Scientist: The target is a secreted Zn-dependent protease from Pseudoxanthomonas: MSVSTPSTEPGARAIVVDIQHELRWWREHYQQTGRGGFAQAEPTLKFAYDSYLLHPHERLHALWPDIHRRYALLPAHEQLGRAQAERIIAEVWQHIHGDAPTA

The starting nanobody, numbered sequentially along its chain, is: EVQLVESGGGLVQPGGSLRLSCAASGFTFSDALMSWVRQAPGKGLEWIGEINSGGSTYYNPSLKSLVTISRDNSKNTLYLQMNSLRAEDTATYYCTALIHYDSPESYRIVYWGQGTTVTVSS

Colleague: All structures here are modeled, so every effect on binding is a prediction rather than a measurement.

Scientist: The first candidate is H100->R in the binder's CDR3, where histidine hydrogen-bonds to target D50. What happens?

Colleague: Predicted affinity decreases, and no reliable bound arrangement emerges. Arginine could pair with aspartate, but its longer side chain may not fit where histidine does.

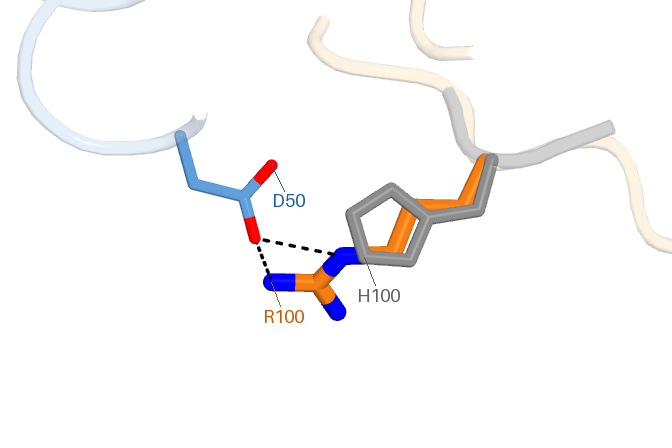
H100->R beside target D50, with the old side chain gray, the new one orange and target residues blue. The close-ups each come from a single predicted structure, whose polar contacts are dashed; some don't hold up in repeat predictions, and the text doesn't count them.

Scientist: What about R108->W, also in CDR3? Arginine forms a salt bridge with target D50, hydrogen-bonds to the K46 backbone and lies against I19, K46 and D50, despite sharing K46's charge. Its backbone pairs with target V17.

Colleague: Predicted affinity is far lower, and the complex cannot be placed with confidence. Tryptophan cannot make that salt bridge, and its rigid rings probably suit the site poorly.

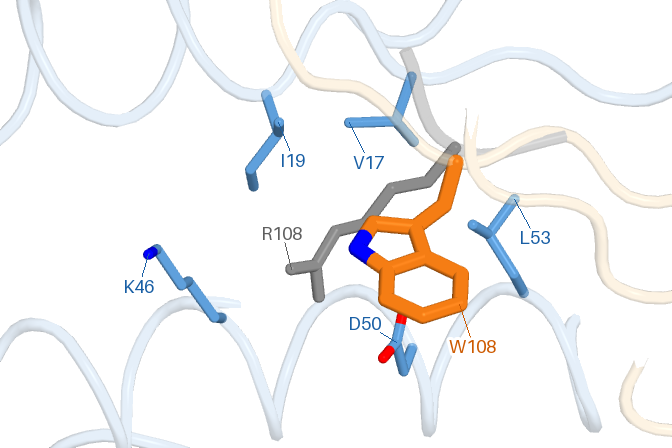
R108->W laid onto the incumbent's pose, with target V17, I19, K46, D50 and L53.

Scientist: Binder Y111 rests against target A12 and A14. How does Y111->W fare?

Colleague: It is predicted to be tolerated, with no clear gain, so the starting design remains the incumbent. Tryptophan keeps only the A14 contact, suggesting that either aromatic can cover this patch.

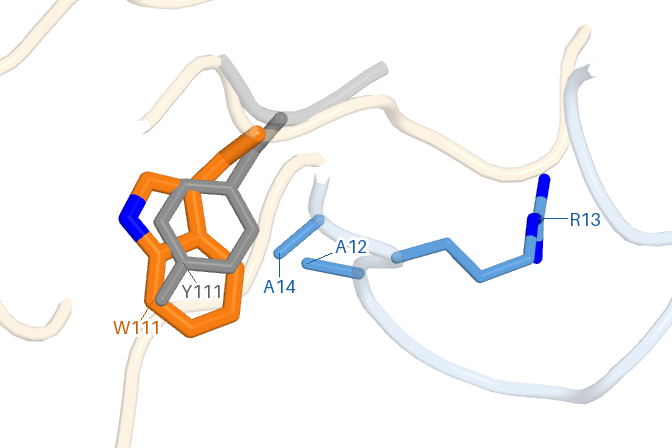
Y111->W with target A12, R13 and A14.

Scientist: In CDR3, V110 pairs its backbone with target I15 and touches L53. And V110->K?

Colleague: That candidate is expected to be a much weaker binder. Its contacts are uncertain, but placing a charge against a hydrophobic leucine is probably costly.

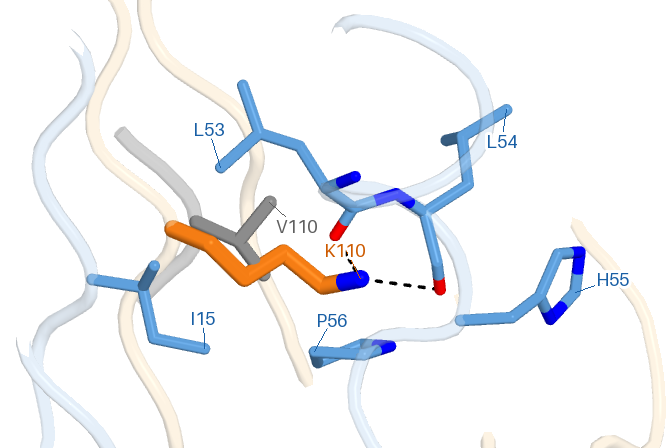
V110->K with target I15, L53, L54, H55 and P56.

Scientist: Binder S106 makes a backbone hydrogen bond with target I19. What does S106->K do?

Colleague: Predicted affinity is lower. The bond survives, lysine touches target Q20, and binder E105 gains a salt bridge with target K46, so the contacts don't explain the loss.

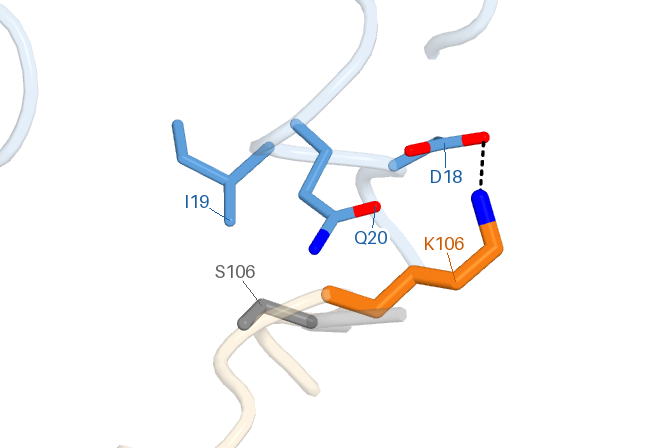
S106->K with target D18, I19 and Q20.

Scientist: Suppose V110->A shortens the side chain that meets target L53?

Colleague: Predicted affinity decreases sharply, leaving no dependable model of the complex. Alanine can still make backbone bonds, so the likely cost is lost hydrophobic packing.

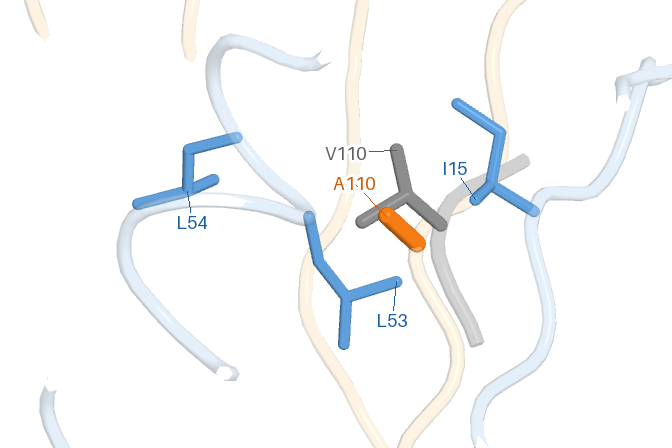
V110->A with target I15, L53 and L54.

Scientist: And S106->L, at the backbone link to target I19?

Colleague: This is expected to be a weaker binder. The link persists, while binder E50 and W112 gain packing against target R70 and R13, respectively. Nothing there accounts for the decline, though the loop may prefer a small residue.

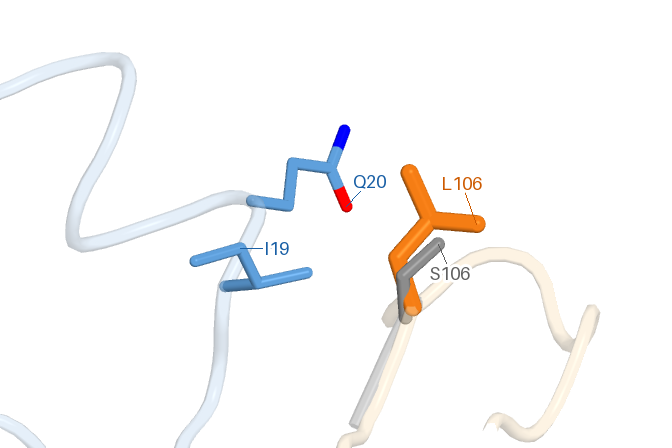
S106->L with target I19 and Q20.

Scientist: V110->W puts a larger hydrophobic group where valine meets target L53. What follows?

Colleague: It is predicted to be very damaging. The binding geometry is unresolved, but tryptophan may be too bulky to sit between the target's strand and helix.

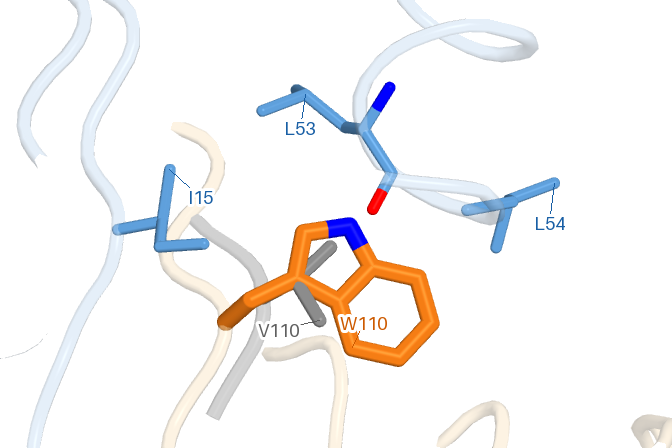
V110->W with target I15, L53 and L54.

Scientist: P104 in CDR3 has no lasting contact with the target. How about P104->Q?

Colleague: Predicted affinity is much lower, with no trustworthy pose to inspect. Proline restricts the backbone, so it may hold the neighboring residues in their binding shape.

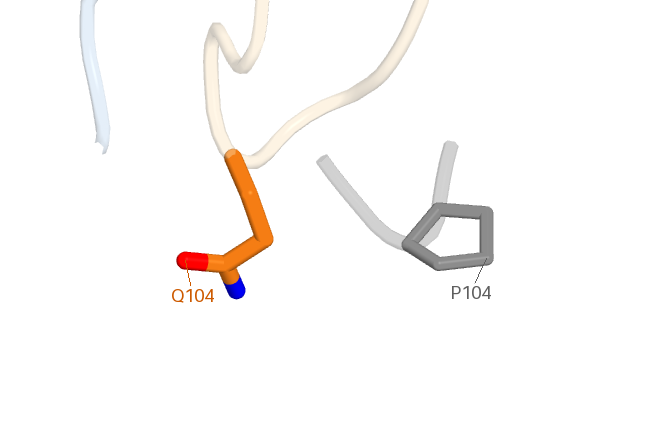
P104->Q laid onto the incumbent's pose, with no target residue near enough to draw.

Scientist: Next door, binder E105 sits near target D18, another negative charge. What does E105->R give?

Colleague: Predicted affinity increases, and this candidate becomes the incumbent. Arginine forms a salt bridge with D18 and lies against both D18 and target Q20, while binder S106 gains backbone hydrogen bonding to Q20. Turning repulsion into attraction probably draws the loop closer.

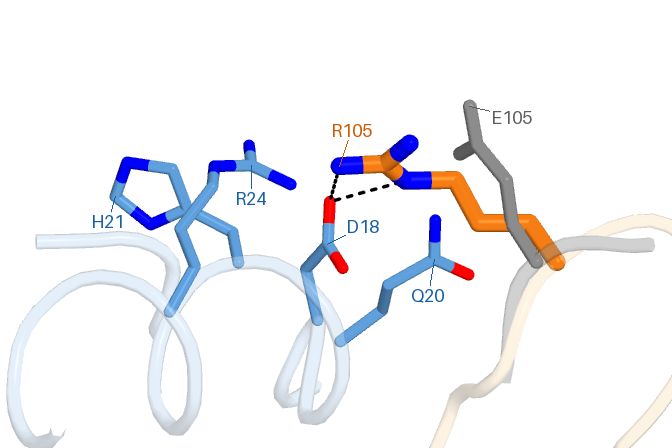
E105->R with target D18, Q20, H21 and R24.

Scientist: With R105 carried forward, the backbone of binder S106 bonds to target I19 and Q20. What about S106->Y?

Colleague: Against the new incumbent, predicted affinity decreases steeply. No convincing complex forms in the model. As with lysine and leucine, extra bulk may disturb this stretch of loop.

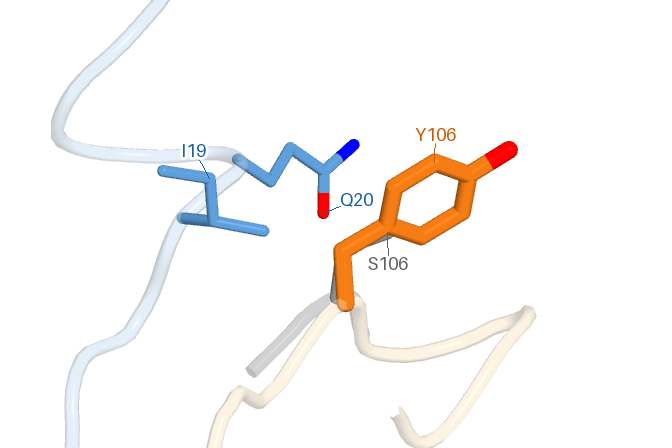
S106->Y with target I19 and Q20.

Scientist: R108->M replaces the arginine that engages target I19, K46 and D50. How does it compare?

Colleague: It is expected to be a far weaker binder, and its placement is uncertain. Methionine is long and flexible but uncharged, which suggests that packing alone is insufficient here.

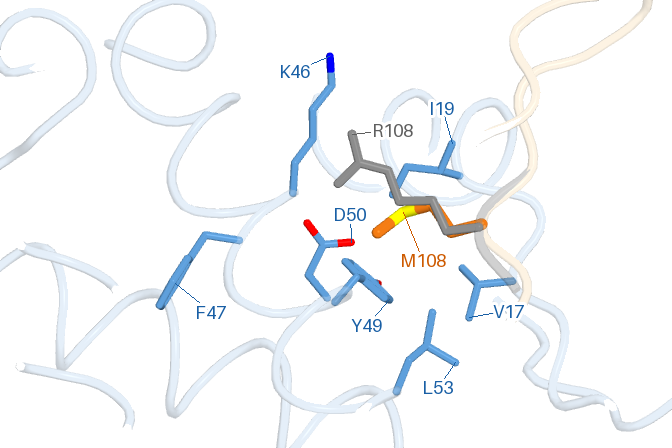
R108->M with nearby target residues including V17, I19, K46 and D50.

Scientist: And R108->K, keeping the positive charge that pairs with target D50?

Colleague: That too is predicted to be severely damaging. I can't assign contacts, but the site seems to need arginine's reach and its flat, hydrogen-bonding guanidinium group as well as its charge.

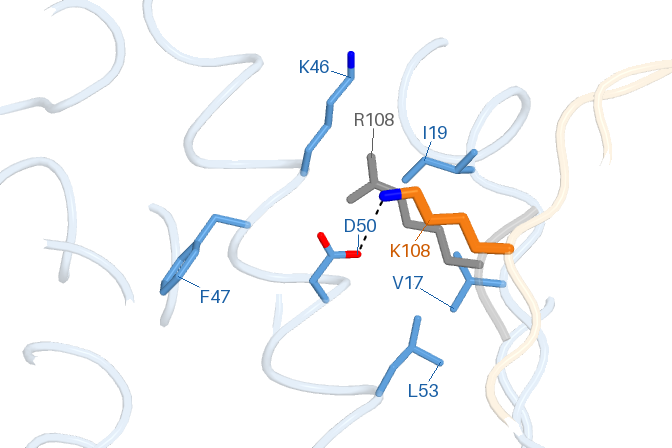
R108->K with nearby target residues including V17, I19, K46 and D50.

Scientist: Binder H100 hydrogen-bonds to target D50. What happens with H100->Y?

Colleague: Predicted affinity is far lower, and the model settles on no clear pose. Tyrosine can donate a hydrogen bond but, like arginine, may extend too far for this spacing.

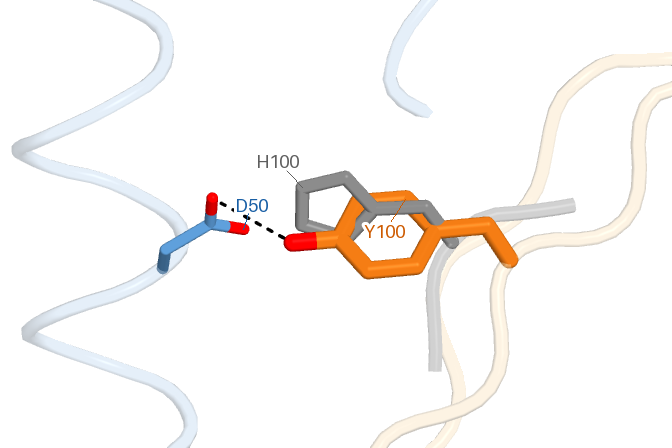
H100->Y with target D50.

Scientist: I99 in CDR3 makes no consistent target contact. What does I99->V do?

Colleague: It is predicted to be advantageous, so V99 joins R105 in the incumbent. Valine makes no consistent contact either. Elsewhere, binder H100 and Y58 pick up packing against target D50 and R69, respectively, while binder W47 loses target D66. The effect is presumably indirect, perhaps through how CDR3 settles.

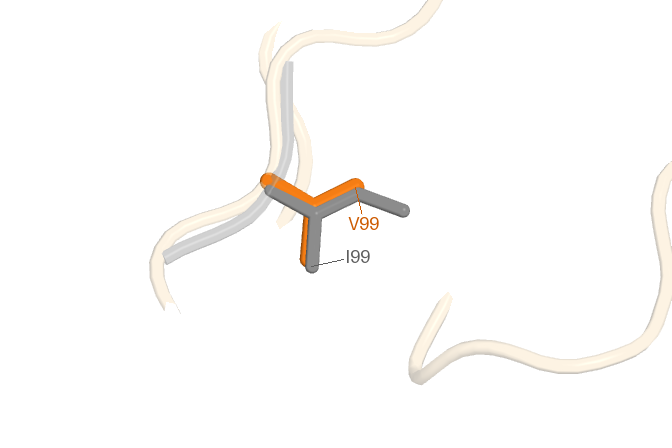
I99->V, with no target residue near enough to draw.

Scientist: In this incumbent, V110 touches target I15 and L53 and keeps its backbone bond. How about V110->L?

Colleague: Predicted affinity is essentially unchanged, so valine stays. Leucine retains the bond and the L53 contact, though not the packing against I15. A medium-sized aliphatic side chain appears sufficient.

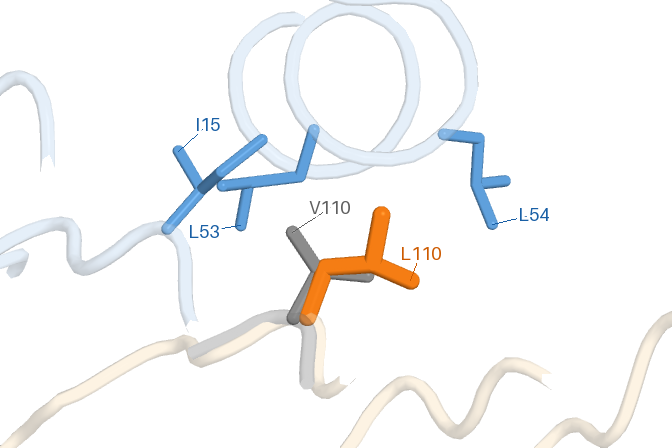
V110->L with target I15, L53 and L54.

Scientist: What does R108->W do in this background, where arginine still bridges to target D50 and touches I19 and K46?

Colleague: Predicted affinity again decreases greatly, without a credible bound pose. R105 and V99 apparently cannot compensate for losing that arginine's interactions.

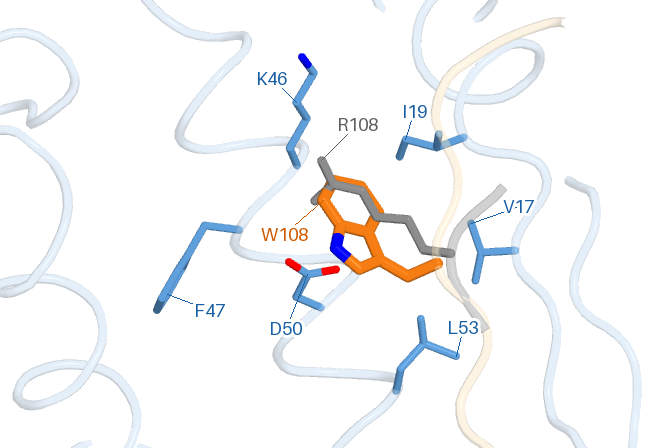
R108->W laid onto the incumbent's pose, with target V17, I19, K46, F47, D50 and L53.

Scientist: Which candidate ranks highest overall?

Colleague: The one carrying E105->R and I99->V. It is expected to be a much stronger binder than the start, and its interface is modeled with confidence: EVQLVESGGGLVQPGGSLRLSCAASGFTFSDALMSWVRQAPGKGLEWIGEINSGGSTYYNPSLKSLVTISRDNSKNTLYLQMNSLRAEDTATYYCTALVHYDSPRSYRIVYWGQGTTVTVSS

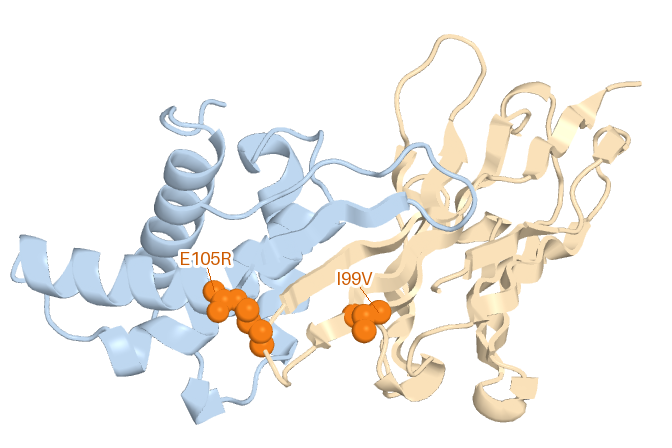
The whole complex, with the target pale blue, the binder pale orange, and binder V99 and R105 as orange spheres.

Scientist: So what does this target want from a binder?

Colleague: The predictions favor a CDR3 that runs along the target's strand, with the backbones of binder S106, R108, V110 and framework W112 bonding to target I19, V17, I15 and R13, respectively. Around that, binder L98 covers target L53 and L54, Y107 and I109 meet target V16, and E50 in CDR2 pairs with target R70, although no candidate tests those side chains.

On the binder, they favor arginine at 108 and histidine at 100, both facing target D50, and arginine over glutamate at 105, facing target D18. Position 110 suits valine or leucine, 111 accepts tyrosine or tryptophan, and 106 does best as serine. Proline at 104 and valine at 99 are preferred too, probably for loop shape.

They argue against a negative charge beside target D18, larger residues at binder 100 or 106, a charged, tiny or bulky residue at 110, and replacing R108, even with lysine.